Biochemist: The target is a DUF4262 domain-containing protein from Vibrio vulnificus, possibly just one domain of it, and the binder is an 89-residue minibinder.

Target: MIMHPQIKKSISTHGQLVLGTPDFAYSIGRSSIGQPDLIVCTGSIRTNHYLLNMVHLHLIATDGKLGITTELIKSNQGQPWPVEIILLERNDELLNNYVVQAEYFYECNPQYVKDTIQYAQVLLPDANGLLPHQENYDHEGFPQTLLKAVSFSQ

Starting binder: MSELIKALKEFKDYIQIDDEDFEEAAETLQRLLDKKGIDVETFTSKQLDAAELVIQEIVLFGLEDEEEMYQAFVKAAEGGEDPRDPLFQ

In silico complex, binder last:
Amino acid sequence: MIMHPQIKKSISTHGQLVLGTPDFAYSIGRSSIGQPDLIVCTGSIRTNHYLLNMVHLHLIATDGKLGITTELIKSNQGQPWPVEIILLERNDELLNNYVVQAEYFYECNPQYVKDTIQYAQVLLPDANGLLPHQENYDHEGFPQTLLKAVSFSQ
Amino acid sequence: MSELIKALKEFKDYIQIDDEDFEEAAETLQRLLDKKGIDVETFTSKQLDAAELVIQEIVLFGLEDEEEMYQAFVKAAEGGEDPRDPLFQ
């Protein structure tokens, strides 16, 4: 399958292209600077584009610093709210069900892989500012798919 | 001047697509919606999301078939609002 040349142009101009679906969005091209591509799993296409652009710029500014940050979003009351950026395990679920077009792009364009191909998930809080791994996160009101993070002991 | 382009104007900056390609695809989708009798001025947030998705498919993957385009829009517009939409400023 041949992808449109706009993808390479977007990566050259912006450092990434964000590809949206109704249930998630992910980036293509961040491997060219040696940083993980990003995935977010909410149901708002425009919000997902906005978030991945914000996280992209944040990671460029911090030289790829992953983890929890309160610098990117605020609550509707203006309070800084957390986003978590967590490195993902390269398993079959991720590669075959989510980042399909990114993997295809890198297969066809290996020159866009500086070192390795990695992915990180952007996790968003619920209405109370809690992240999905925290106690009392509202899984029913604020569902988001949790992909398998790289193995890490608590 | 397309009503769809106006409705999506503030969001196109987050899509890393050239303005010319975005606007051409938006006008193509606008013509289809006009044929179907769908009024962009009454769009929900989900329908705006669906329009943005279809524009992406036109530009990046060469979606040309009007029936496929319409079905993609309808499918993407299904469902309720994402609860996180009011969280961002």

Where is the site?

Structural biologist: It spans the target's N-terminal helix, the strand from L17 to T21, the helix carrying I45 and R46, and loops around I73 and F142. All structures and outcomes here are predicted by computer, with nothing measured in a lab.

Biochemist: The first design mutates the binder with D18->K, L48->V, A76->P and R84->A. Better, worse or a tie?

Structural biologist: Far worse, by prediction. The binder cannot be placed reliably, so I can only infer causes. A lysine at 18 would repel target K9, formerly a salt-bridge partner, and alanine cannot make R84's side-chain hydrogen bond to target Y137. Proline might also disrupt the binder's fourth helix.

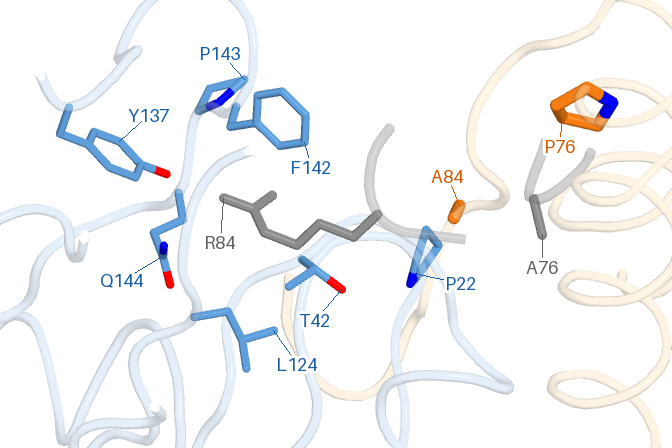
R84->A and A76->P, overlaid on the earlier pose near target Y137 and F142, with old side chains gray, new ones orange and target residues blue. Each close-up shows one of several predicted models, with close polar atoms joined by dashes; the discussion ignores those that don't recur across predictions.

Biochemist: Suppose G79->K were present. Would binding be poorer?

Structural biologist: No, it is predicted to be better. The loop glycine has no lasting contact, whereas lysine lies against target P22 and G43 and forms a salt bridge with target D23. Added reach and complementary charge probably both help. This becomes the parent sequence, the best so far and the basis for further mutations.

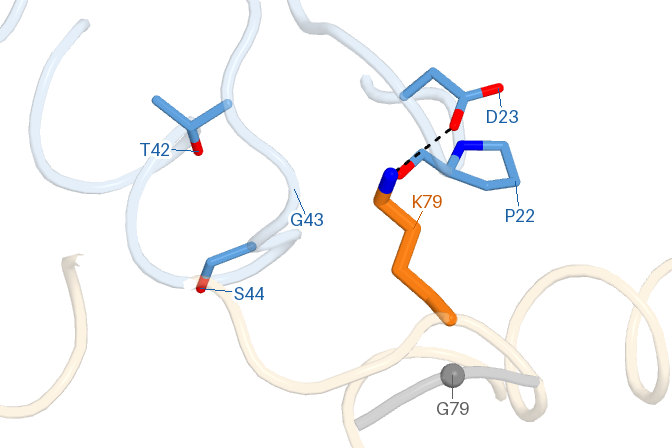
G79->K near target P22, D23 and G43, with the old binder overlaid on the new pose.

Biochemist: Good or bad for binding: F11->Y, Q56->S, P83->I and F88->L?

Structural biologist: Very bad in the model, so the parent sequence stays. In the binder's third helix, Q56 hydrogen-bonds to the backbone of target V18 and G20, which serine seems too short to reach. Tyrosine at 11 only grazes target R46, while 83 and 88 keep their partners. No single mutation can be blamed.

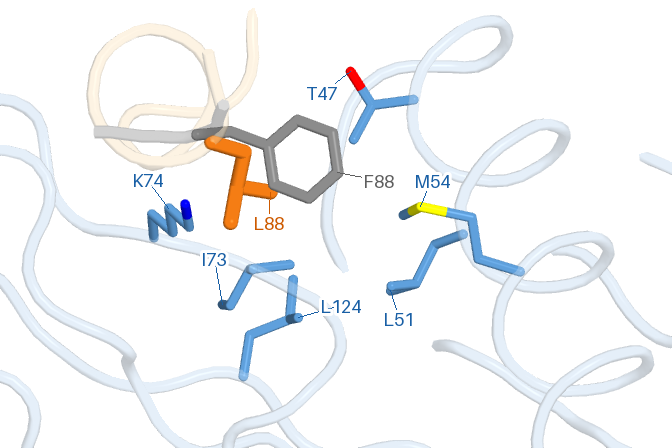
F88->L near target L51, M54 and I73.

Biochemist: Does L87->Y make it bind better?

Structural biologist: No, predicted binding stays about the same. In the binder's last helix, tyrosine keeps leucine's contact with target W81 but gives up those with target N76, A127 and F142. Gains elsewhere may compensate. The mutation is not kept.

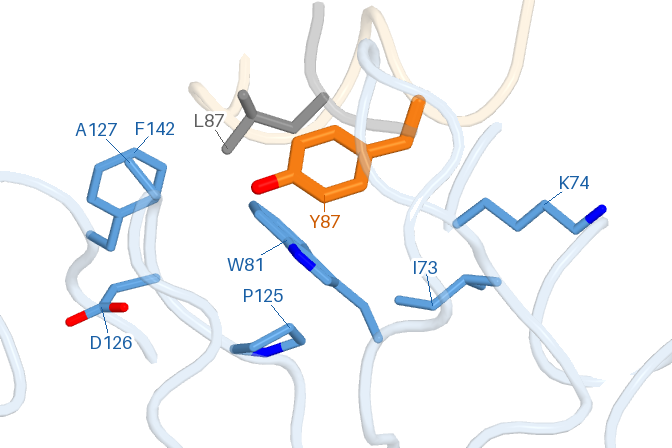
L87->Y near target W81, A127 and F142.

Biochemist: If L53->I and Q89->R were made, would binding suffer?

Structural biologist: Yes, a large drop is predicted, and both are discarded. Isoleucine still touches target T21, P22 and I45 but loses G20. At the binder's C terminus, arginine loses glutamine's hydrogen bonds to the backbone of target K74 and N76. Either loss could matter.

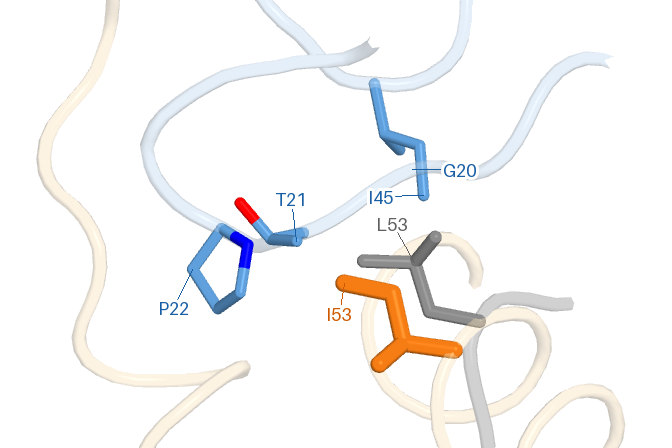
L53->I near target G20, T21, P22 and I45.

Biochemist: How would you tag D21->L with E52->F: better, worse or tie?

Structural biologist: Better, as computed, and both enter the parent sequence. Binder D21, in the second helix, only brushes target H4, and E52 has no stable partner in the preceding model. Now leucine rests on target Q6, and phenylalanine on target I45 and H49. Trading underused carboxylates for nonpolar packing is a plausible explanation, though the credit is shared.

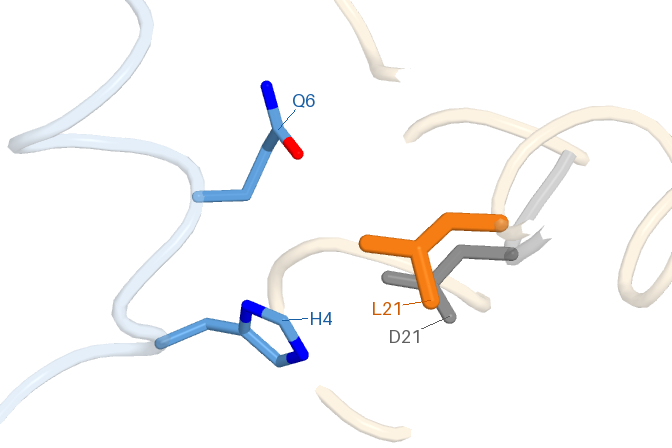
D21->L near target H4 and Q6.

Biochemist: Suppose it carried Q16->L, L53->Y, R84->H and L87->Y. A poorer binder?

Structural biologist: No, a better one by prediction, and all four are kept. Leucine at 16 packs against target N53, where glutamine hydrogen-bonds. Tyrosine at 53 covers the same patch as leucine, and histidine at 84 retains the bond to target Y137. Binder Y87 now touches target I73, S75 and W81 and hydrogen-bonds to the backbone of target P125 and D126. That mutation ties when made alone in an earlier parent sequence, so it may depend on its surroundings, or the others may supply the gain.

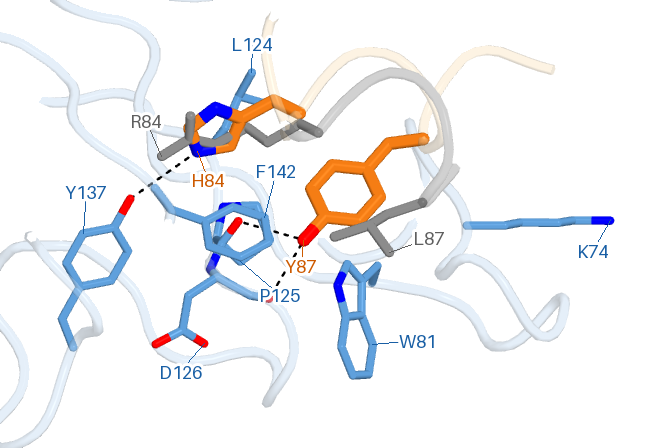
R84->H and L87->Y near target W81, P125, D126 and Y137.

Biochemist: Is K79->E good or bad?

Structural biologist: Bad for predicted binding, so lysine stays. Glutamate still touches target P22, but the salt bridge to target D23 gives way to neighboring negative charges. Since this is a lone mutation, it supports the inference that charge matters here.

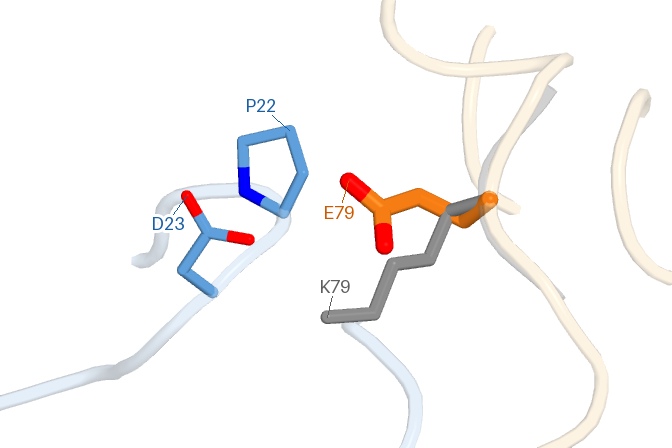
K79->E near target P22 and D23.

Biochemist: Do I15->M and P86->K improve binding?

Structural biologist: Yes, modelled binding goes up, and both join the parent sequence. Lysine settles against target N76, which proline only skims, and binder I17 and D18 gain packing on target Q6 and K9, respectively. Methionine is as marginal near target H49 as isoleucine, so the contacts reveal little about its role.

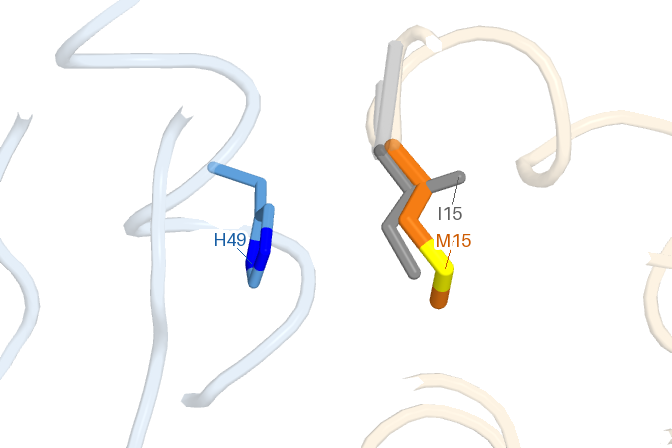
I15->M near target H49.

Biochemist: Would binding suffer with I17->V?

Structural biologist: No, it is expected to hold steady. Both branched side chains pack against target Q6 from this binder loop, so the extra carbon appears dispensable. The parent sequence keeps isoleucine.

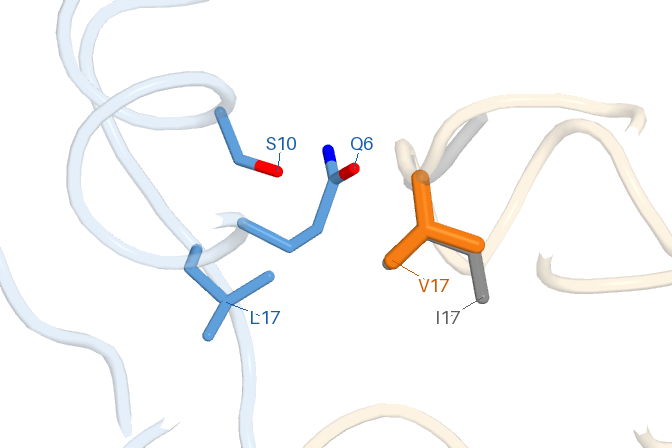
I17->V near target Q6, S10 and L17.

Biochemist: Better, worse or tie for Y14->E, F52->E, D82->N and Y87->L?

Structural biologist: Worse, the prediction says, and none is kept. Position 14 loses target R46, and leucine at 87 lacks tyrosine's hydrogen bonds to the backbone of target P125 and D126. New hydrogen bonds form from 14, 52 and 82 to target N53, H49 and T42, respectively, but they apparently cannot offset the losses, which include three aromatic rings.

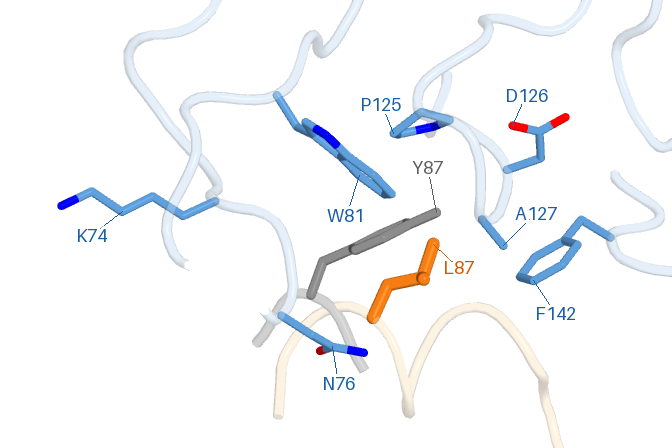
Y87->L near target W81, P125, D126 and F142.

Biochemist: Suppose M15->I, D18->Q, F52->Y and Y87->E were present. Would it bind more poorly?

Structural biologist: Yes, far more poorly in the model, so the parent sequence stands. Neutral glutamine at 18 forfeits the salt bridge to target K9, and glutamate at 87 leaves target I73 and W81, nonpolar partners that probably suit a ring better. Position 52 gains a hydrogen bond to target H49 but loses R46, and 15 drifts out of contact.

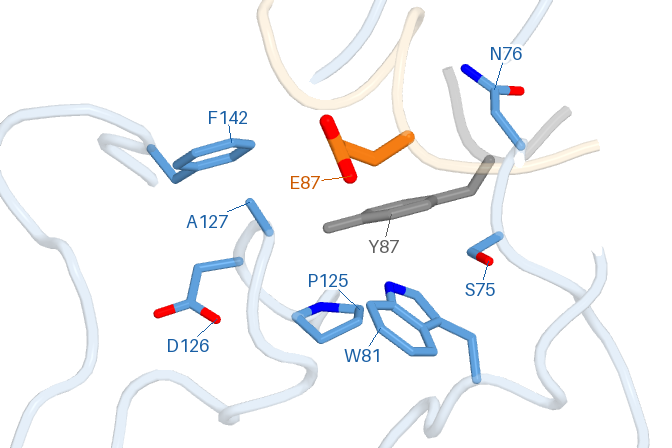
Y87->E near target W81, P125, A127 and F142.

Biochemist: Good or bad: D49->P with F88->E?

Structural biologist: Very bad, by prediction, and neither is kept. Binder D49 hydrogen-bonds to target S44 and the backbone of target I45 and R46, and forms a salt bridge with R46. Proline loses all of that and may bend the helix. Binder F88 sits among target T47, Y50, L51, M54, I73 and L124, a largely hydrophobic pocket that glutamate abandons. Either could explain the fall.

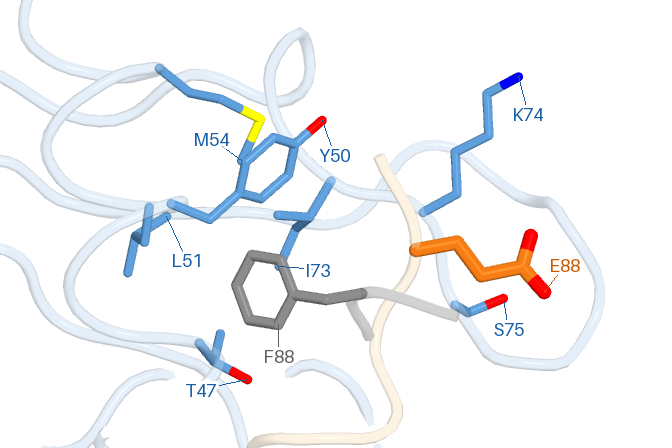
F88->E near target Y50, L51, M54 and I73.

Biochemist: Does L16->F with Q56->W give better binding?

Structural biologist: No, computed binding is far worse, and the parent sequence is unchanged. Phenylalanine preserves leucine's contacts. Tryptophan packs on target L17, V18 and H49 but loses glutamine's hydrogen bonds to target H49 and the G20 backbone. With serine also appearing in a losing design, I suspect 56 needs glutamine's length and amide, though neither mutation is isolated.

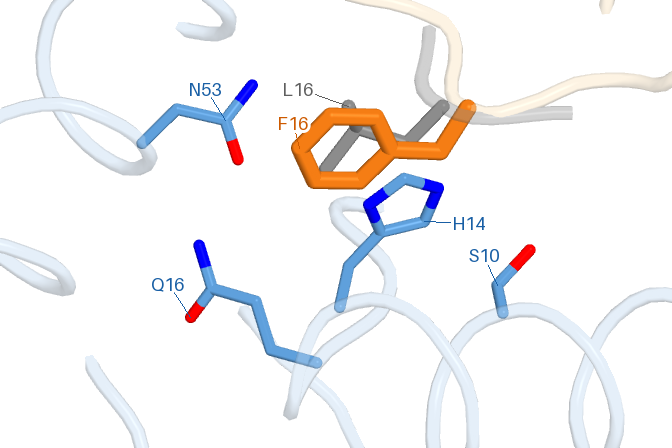
L16->F near target S10, H14 and N53.

Biochemist: If D18->G, S45->Q, L60->H and P83->Y were made, would binding suffer?

Structural biologist: Yes, it is predicted to suffer, so they are dropped. Histidine at 60 adds contacts with target H4, I7 and L19, and 45 and 83 keep their partners. Glycine at 18, however, loses target Q6 and K9, the most visible cost.

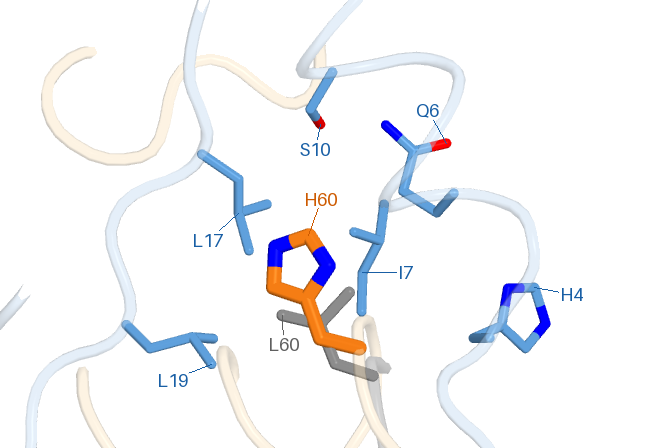
L60->H near target H4, Q6, I7, L17 and L19.

Biochemist: And the tag for L8->W, D49->S, L60->A and K79->M?

Structural biologist: Far worse in the prediction, and none is kept. Serine at 49 loses aspartate's hydrogen bonds and salt bridge, alanine at 60 no longer packs on target Q6 and L17, and methionine at 79 loses lysine's bonds to the backbone of target P22 and G43. Tryptophan at 8 finds no partner. These losses probably add up.

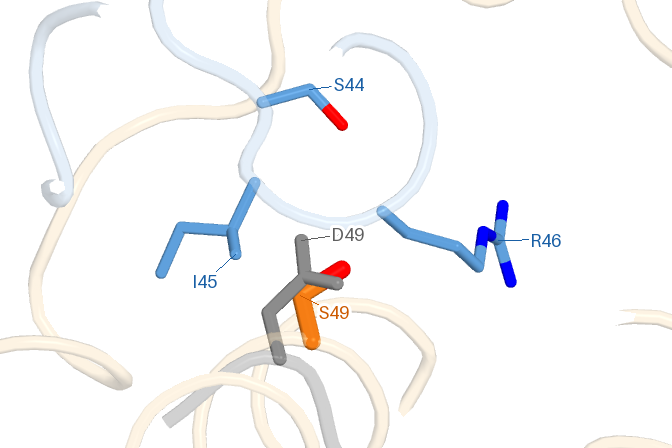
D49->S near target S44, I45 and R46.

Biochemist: Which design is best overall?

Structural biologist: The one combining I15->M, Q16->L, D21->L, E52->F, L53->Y, G79->K, R84->H, P86->K and L87->Y. It is predicted to bind far better than the start, with a confidently modelled interface.

Final binder: MSELIKALKEFKDYMLIDDELFEEAAETLQRLLDKKGIDVETFTSKQLDAAFYVIQEIVLFGLEDEEEMYQAFVKAAEKGEDPHDKYFQ

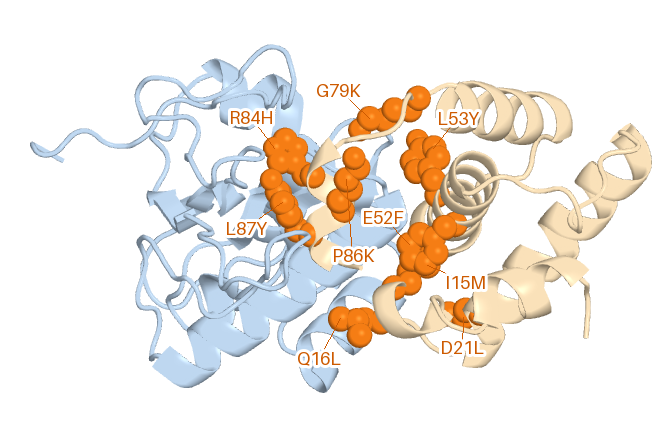
The final complex, with the target pale blue, the binder pale orange and side chains that differ from the start as orange spheres.

Biochemist: So what does this target want from a binder?

Structural biologist: The predictions favor matched charges: on the binder, aspartate at 49 for target S44 to R46, aspartate at 18 for target K9, and lysine at 79 beside target P22 and D23. They favor glutamine at 56 against the target's strand, and histidine at 84 for target Y137. For packing, they favor aromatic rings at 52 and 53 around target I45, at 87 by target W81 and at 88 in the hydrophobic pocket, with aliphatic side chains at 17, 21 and 60 around target Q6.

They disfavor acids at 79, 87 and 88, removing the acids at 18 and 49, and replacing Q56. Only position 79 has both a gain and a loss traced to lone mutations, so most of the other preferences are inferred from contacts and combined changes.